# Designing a nanobody against an archease domain-containing protein

The target is an archease domain-containing protein from unclassified Candidatus Rokubacteria, possibly a single domain of it.

Target sequence: MEVVGDDLDDLFATAARAVAEVMVDPATVRRVIERDVELAAPSLDLLLYDWLSELIYLKDAEQLVFPDAEVRVRGEAPCRLAARLRGDVLDRARAALRADPKAVTFHRFALEPYAGGWRARVVIDV

Starting nanobody sequence: QVQLQESGGGLVQAGGSLRLSCAASGNTSDLQIVGWYRQAPGKEREFVAAIALDGTAGYADSVKGRFTISRDNAKNTVYLQMNSLKPEDTAVYYCASGSFRYWGQGTQVTVSS

Folding the sequences together gives this model.
């Protein structure tokens, strides 16, 4: 998948929503569960990798999906992320399911400045 | 699910060296990034260094050139080599996952002048 954002906060939030959209139709998911997430990484591209991997972890370990994400990215050495996720239990009776992503990969992974903002390329193993 | 255990702390004279280890056990599939953090009494916890599975590493400015982070993926162990230690390096050192979901218990490092 390829994602653009006006700044890093927007990019990371948009990427998270794109991962959720791989899993479900977001219009069919309630926003009744909230999770706070904090991450740190030595670089922005690794921070993005770990962020999207966290979403897959929450789906696999807790059967949760989060169509809404508020994200703040700051700092260098380490790069830091703080986020608030809103969503619900992944339930076939309520949600229109799509794909079941397995992992974020490093294959052709990129995060770079683009047109006054940011662009990322992320390959997700489904 | 994942347990992290630090070892290698102790007392050392200024200018000396220590090597900390962070051994991981359990379901280590979500340990892409492991970091070292430290906290001195009365201070906030601060970042020291982090390393990814592919060996990409980052350091706080205060330790660059003195500390080296490494990992042995076959042993699920991350190391922090601390050289040229200063009294201001005195703290409890913790290893943690990049998600902060898993933390070690901490190991004390005390650097005497």
């Amino acid at each position: 998948m390829e994602v653009v954002g006006d700044d890093l906060d927007d990019l990371f939030a948009t990427a998270a929503r794109a991962v959720a959209e791989v899993m479900v139709d977001p219009a069919t998911v309630r926003r009744v569960i909230e999770r706070d997430v904090e991450l740190a990484a030595p670089s922005l591209d690794l921070l993005l990798y770990d962020w999207l991997s966290e979403l897959i972890y929450l789906k696999d370990a807790e059967q949760l999906v989060f169509p809404d994400a508020e994200v703040r990215v700051r700092g260098e050495a380490p790069c830091r992320l703080a986020a608030r996720l809103r969503g619900d239990v992944l339930d076939r009776a309520r949600a229109a399911l799509r794909a079941d992503p397995k992992a974020v990969t490093f294959h052709r992974f990129a995060l770079e400045p683009y047109a006054g903002g940011w662009r990322a390329r992320v390959v997700i193993d489904v | 699910q994942v347990q992290l255990q630090e070892s290698g702390g102790g007392l050392v004279q200024a200018g000396g060296s220590l090597r900390l280890s962070c051994a991981a056990s359990g379901n280590t599939s979500d340990l892409q990034i492991v970091g070292w953090y430290r906290q001195a009494p009365g201070k906030e916890r601060e970042f020291v260094a982090a390393i990814a599975l592919d060996g990409t590493a980052g350091y706080a400015d205060s330790v660059k050139g003195r500390f080296t982070i490494s990992r042995d993926n076959a042993k699920n162990t991350v190391y922090l080599q601390m050289n040229s230690l200063k009294p201001e390096d005195t703290a409890v050192y913790y290893c943690a996952s990049g998600s902060f979901r898993y933390w070690g218990q901490g190991t004390q490092v005390t650097v005497s002048s």

The target site combines a helical face (L46, Y49, D50, S53, E54, Y57), strand residues (E38 to A41, R80) and loop residues (P42, S43, E76 to P78, F106). Numbering is sequential along each chain and follows no antibody scheme.

All structures and binding effects here, however plausible, are computed rather than measured. Each candidate is built on, and compared with, the best design so far, called the baseline. Mutations are always in the nanobody.

## Candidate 1

S99, in CDR3, lightly brushes target E38, L39, D50 and E54. Does binding survive S99→A intact?

Prediction: No, it weakens sharply.

The model finds no reliable bound arrangement. Such faint contacts do not explain the loss, though the hydroxyl may support the loop or suit its acidic surroundings. S99 stays.

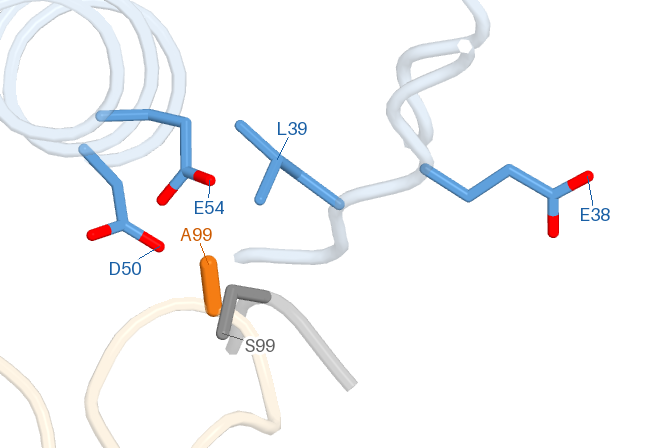
S99→A beside target E38, L39, D50 and E54, with the old side chain gray, the new one orange and target residues blue. Only one of the repeated predictions is pictured each time, with dashes for its possible hydrogen bonds; the description keeps to bonds found in a majority of the models.

## Candidate 2

V34, in CDR1, has no consistent target contact. In CDR2, A52 rests against target L46 and A57 grazes target P42. Is it correct to say that combining V34→I, A52→G and A57→N outperforms the baseline?

Prediction: Yes, it outperforms the baseline.

I34 still makes no steady contact, G52 only skims P42 and L46, and N57 grazes P42. These contacts do not explain the gain, and no single mutation can be credited. All three are carried forward.

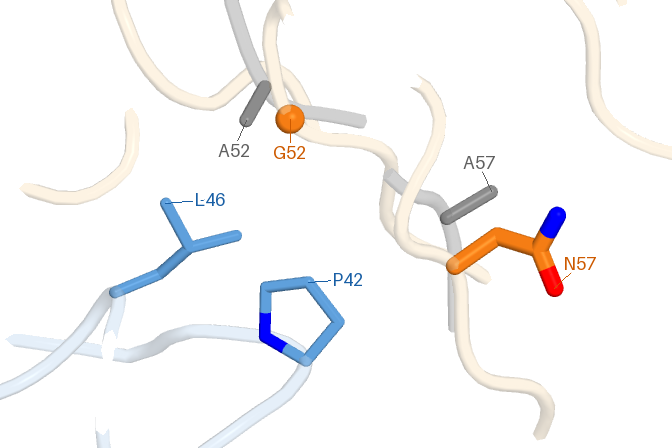
A52→G and A57→N near target P42 and L46.

## Candidate 3

G98, in CDR3, forms a backbone-to-backbone hydrogen bond with target A40. How would you characterise the impact of G98→D on the bound state?

Prediction: The bound state is strongly destabilised.

No dependable complex emerges. Backbone pairing needs a close approach, which a side chain probably obstructs, and a negative charge near target D50 may add to the cost. G98 is kept.

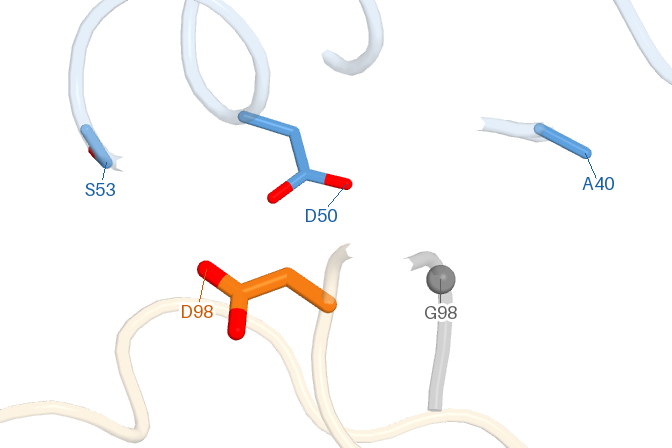
G98→D with target A40, D50 and S53.

## Candidate 4

Y59, in CDR2, makes glancing contact with target A77. Is Y59→H harmful or helpful to the complex?

Prediction: Neither; it is roughly neutral.

Histidine touches A77 just as faintly, suggesting that either ring serves at this edge of the interface. The baseline keeps Y59.

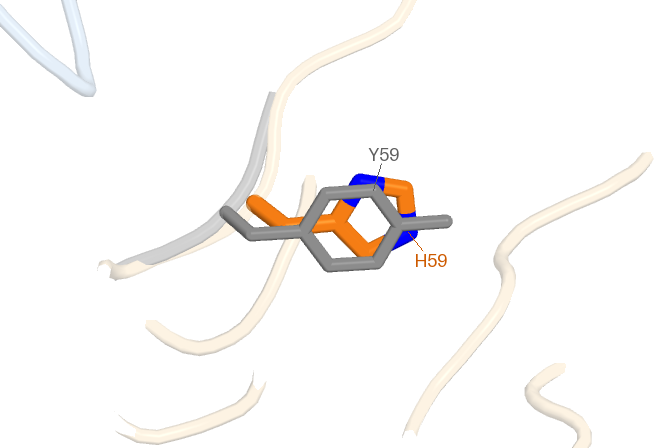
Y59→H, with no target residue near enough to be drawn.

## Candidate 5

I33, in CDR1, nestles against target A41, P42, L46 and D50. Does binding come through I33→S intact?

Prediction: Yes, at about the same level.

Serine keeps the A41 contact and hydrogen-bonds to D50, while nanobody D30 settles against target Y57. These additions may offset the lost packing with P42 and L46. With no clear gain, I33 remains.

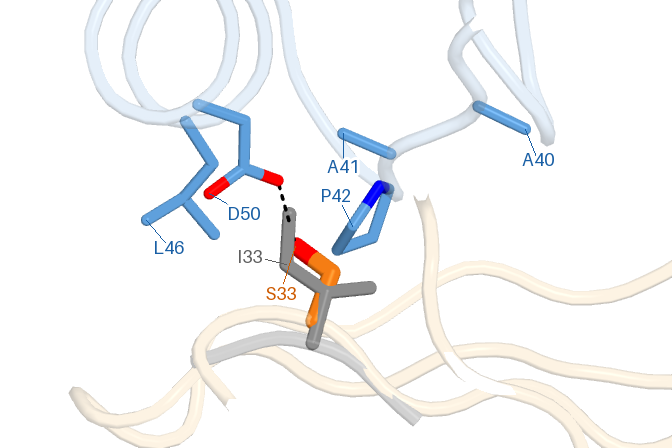
I33→S among target A40, A41, P42, L46 and D50.

## Candidate 6

I33 lies against target A41, P42, L46 and D50, Y59 brushes target A77, and G98 pairs with the backbone of target A40. Would a variant with I33→V, Y59→R and G98→N outperform the baseline?

Prediction: No, it underperforms by a wide margin.

The nanobody cannot be placed with confidence. G98→N is the likeliest cause, given the result with aspartate there, but the mutations are not tested separately. None is kept.

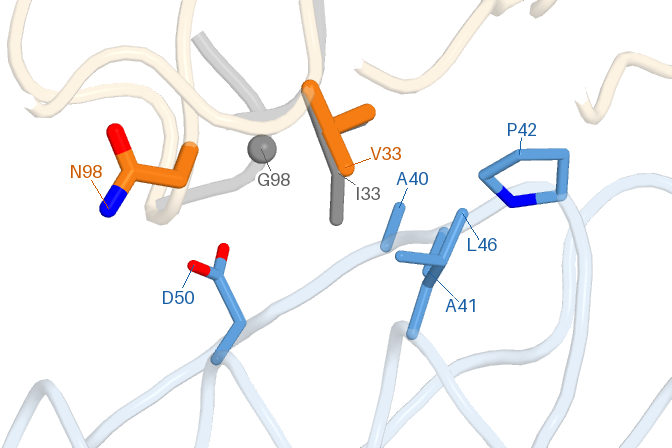
I33→V and G98→N overlaid on the baseline pose, with target A40, A41, P42, L46 and D50.

## Candidate 7

F100, in CDR3, lies along target E38, L39 and A40. What does F100→Q do to the bound state?

Prediction: It destabilises it severely.

The model settles on no convincing complex. A flat, hydrophobic ring can cover the strand's backbone and nonpolar carbons, which a flexible, polar glutamine probably does poorly. F100 stays.

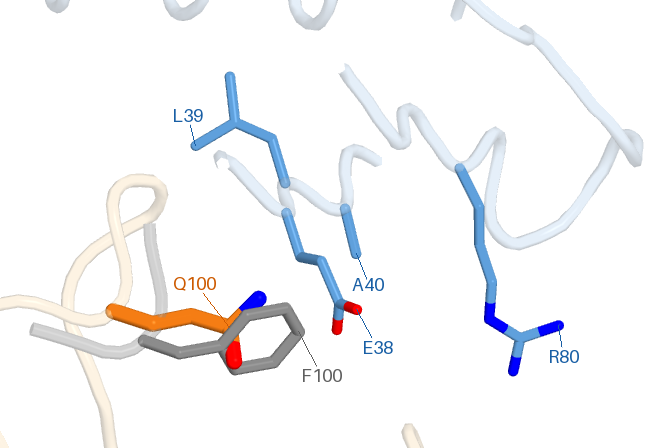
F100→Q beside target E38, L39, A40 and R80.

## Candidate 8

R101, in CDR3, forms a salt bridge with target E54 and leans on target Y57. Does R101→N help or harm the complex?

Prediction: It harms it greatly.

The binding mode becomes uncertain. Asparagine is short and neutral, so it presumably cannot replace either the charge pairing with E54 or arginine's long surface against the tyrosine. R101 is retained.

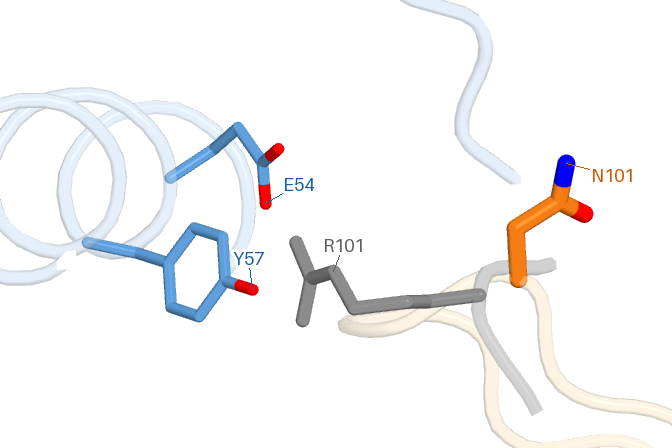
R101→N overlaid on the baseline pose, with target E54 and Y57.

## Candidate 9

G52, in CDR2, sits in slight contact with target P42 and L46. Does binding survive G52→P?

Prediction: No, it falls steeply.

No trustworthy placement is found. Both alanine and glycine allow a modelled complex, so the trouble is probably proline's ring, which restricts the backbone and may distort CDR2. G52 stays.

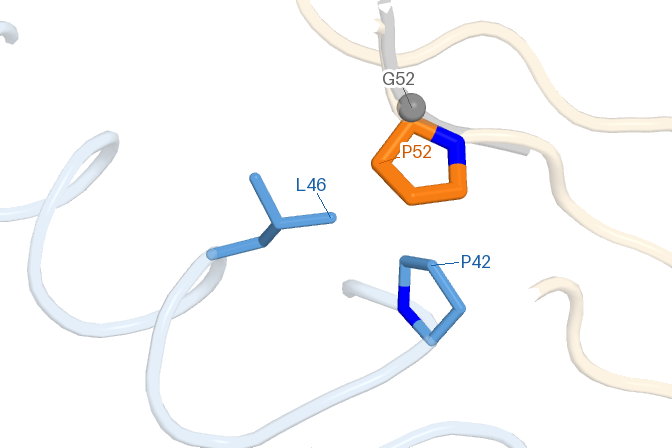
G52→P overlaid on the baseline pose, near target P42 and L46.

## Candidate 10

L53, in CDR2, makes no lasting contact with the target. Is it fair to say that the L53→F variant binds better than the baseline?

Prediction: Yes, it does better.

Phenylalanine meets target L46 and F106. The gain likely comes from covering a hydrophobic patch that leucine does not steadily engage. F53 joins the baseline.

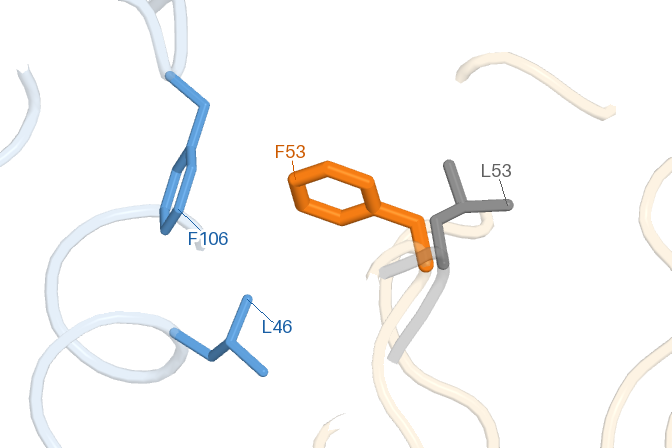
L53→F with target L46 and F106.

## Candidate 11

The ring of F100 covers target strand residues E38, L39 and A40. How would you describe the effect of F100→R on the bound state?

Prediction: The bound state is greatly destabilised.

The model offers no credible complex. Arginine could in principle pair with E38, but target R80 is also nearby. Together with the glutamine result, this suggests that hydrophobic coverage matters more here than polar partners. F100 is kept.

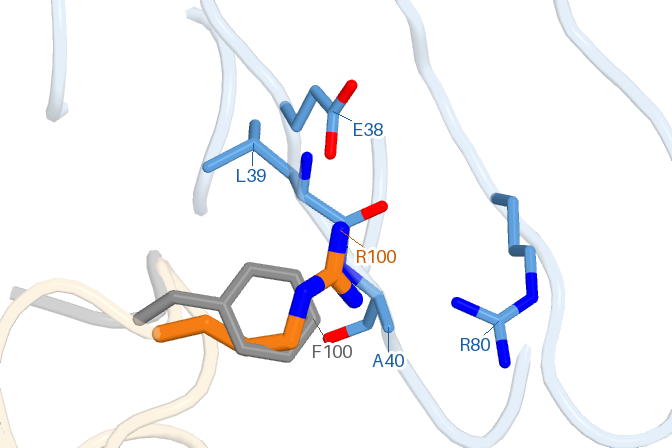
F100→R overlaid on the baseline pose, with target E38, L39, A40 and R80.

## Candidate 12

G98 hydrogen-bonds to target A40 through its backbone. Is G98→M helpful or harmful to the complex?

Prediction: Very harmful.

A well-defined complex is lost. Since uncharged methionine fares as poorly as aspartate, charge alone cannot be the reason. The position probably lacks room for these side chains or needs glycine's backbone freedom. G98 remains.

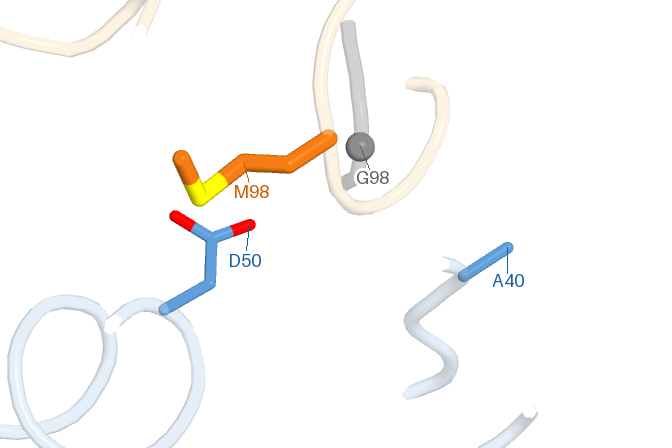
G98→M overlaid on the baseline pose, with target A40 and D50.

## Candidate 13

Q32, in CDR1, rests on Y49 of the target helix. Does binding survive Q32→I intact?

Prediction: Yes, and it improves.

Isoleucine holds on to Y49 and also presses against D50. A compact, nonpolar side chain probably fits beside the tyrosine ring better than a mobile amide that favors water. I32 is carried forward.

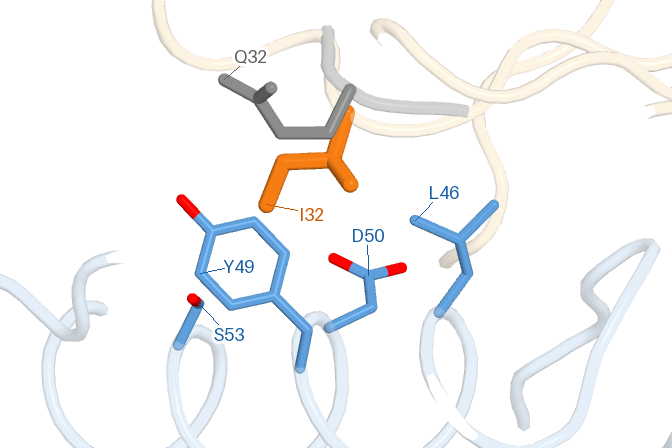
Q32→I beside target L46, Y49, D50 and S53.

## Candidate 14

G58, in CDR2, has only marginal contact with target P42. Is it correct that the G58→V variant outperforms the baseline?

Prediction: Yes, it comes out ahead.

Valine fits against target P42, A77 and P78, apparently filling a nonpolar space that glycine leaves open. Nanobody T56 also gains contact with P42, while nanobody A50 loses it. V58 enters the baseline.

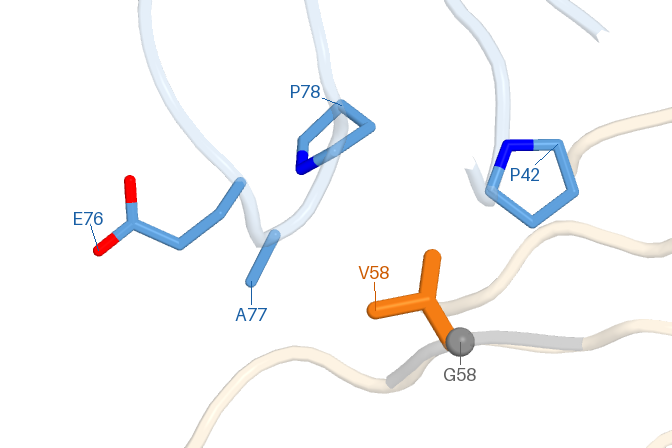
G58→V among target P42, E76, A77 and P78.

## Candidate 15

D30, in CDR1, touches target Y57 in the starting design but has no steady contact in the current baseline. How does D30→I affect the bound state?

Prediction: The bound state is essentially unaltered.

Isoleucine finds no consistent partner either. A hydrophobic side chain seems to add little unless it has a surface to lie against. D30 stays.

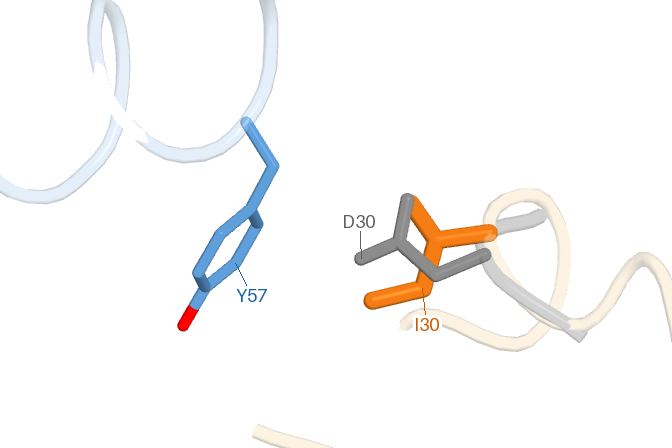
D30→I near target Y57.

## Candidate 16

I51, in CDR2, only grazes target P42. Is I51→K harmful or helpful to the complex?

Prediction: Strongly harmful.

The model cannot dock the variant reliably, which so slight a contact does not explain. This residue usually points into a nanobody's core, where a lysine charge could upset the support for CDR2. I51 is retained.

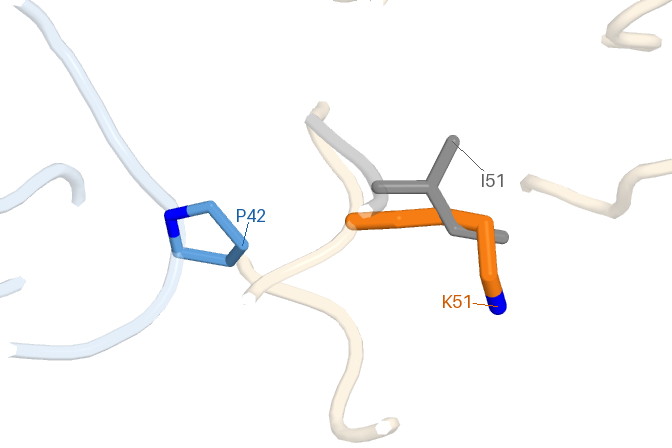
I51→K overlaid on the baseline pose, near target P42.

## Candidate 17

In the current baseline, F53 touches target L46, Y49 and F106. Does binding hold up after F53→I?

Prediction: Yes, it is about the same.

Isoleucine keeps only the F106 contact. An aromatic ring therefore seems dispensable, and reaching F106, which the original leucine does not steadily do, may be what counts. The baseline keeps F53.

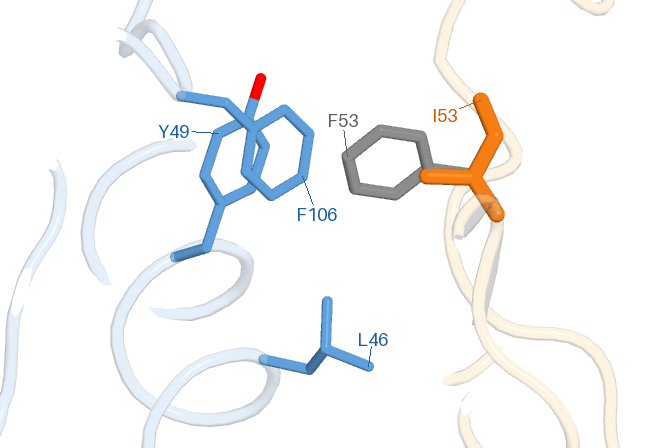
F53→I with target L46, Y49 and F106.

## Candidate 18

R101 pairs its charge with target E54 and lies against target Y57. Would the R101→S variant outperform the baseline?

Prediction: No, it falls far short.

Serine still hydrogen-bonds to E54 and touches Y57, but the salt bridge is gone. As with asparagine, a short, neutral side chain appears unable to stand in for arginine's charge and reach. R101 stays.

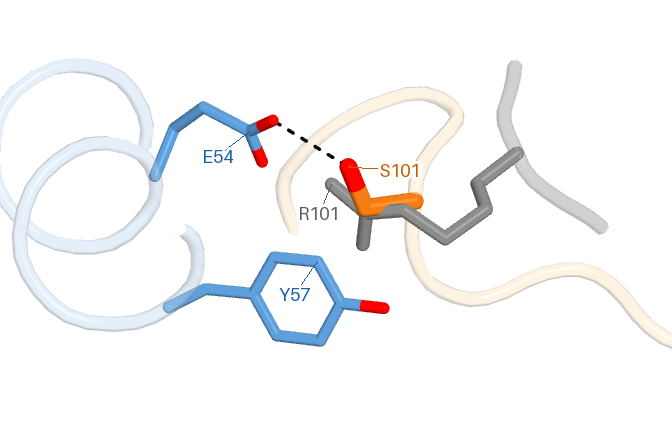
R101→S beside target E54 and Y57.

## The resulting design

The best design overall is candidate 14, carrying Q32→I, V34→I, A52→G, L53→F, A57→N and G58→V. It is predicted to bind far better than the starting nanobody, with a confidently modelled interface.

Final sequence: QVQLQESGGGLVQAGGSLRLSCAASGNTSDLIIIGWYRQAPGKEREFVAAIGFDGTNVYADSVKGRFTISRDNAKNTVYLQMNSLKPEDTAVYYCASGSFRYWGQGTQVTVSS

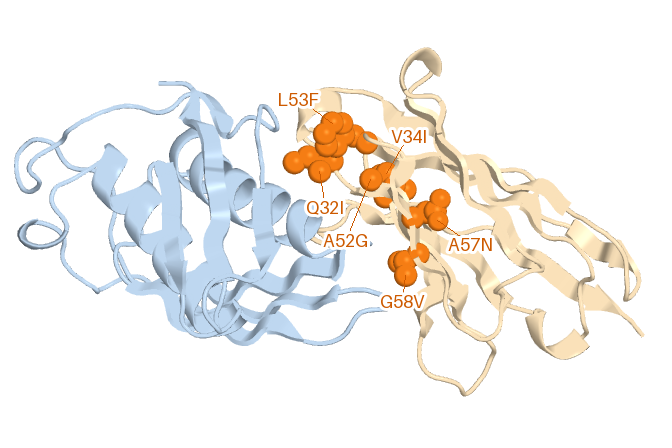
The whole final complex, with the target pale blue, the nanobody pale orange and side chains that differ from the start as orange spheres.

## What this target wants from a binder

The predictions favor leaving CDR3 as it is: glycine at 98 for backbone pairing with target A40, serine at 99, a hydrophobic ring at 100 over target E38 to A40, and arginine at 101 for target E54 and Y57.

Around that anchor, they favor nonpolar side chains that reach the target. I32 meets target Y49 and D50, and phenylalanine or isoleucine at 53 reaches target F106. V58 sits against target P42, A77 and P78, supported by nanobody F47 and T56. Position 33 accepts either isoleucine for packing or serine for a hydrogen bond to target D50. Swapping in isoleucine at 30 or histidine at 59 makes little predicted difference.

The predictions argue against replacing G98, trimming S99 to alanine, putting polar or charged residues at 100, or using short, neutral ones at 101. They also disfavor lysine at 51 and proline at 52, a reminder that residues with little target contact may still hold a binding loop in shape.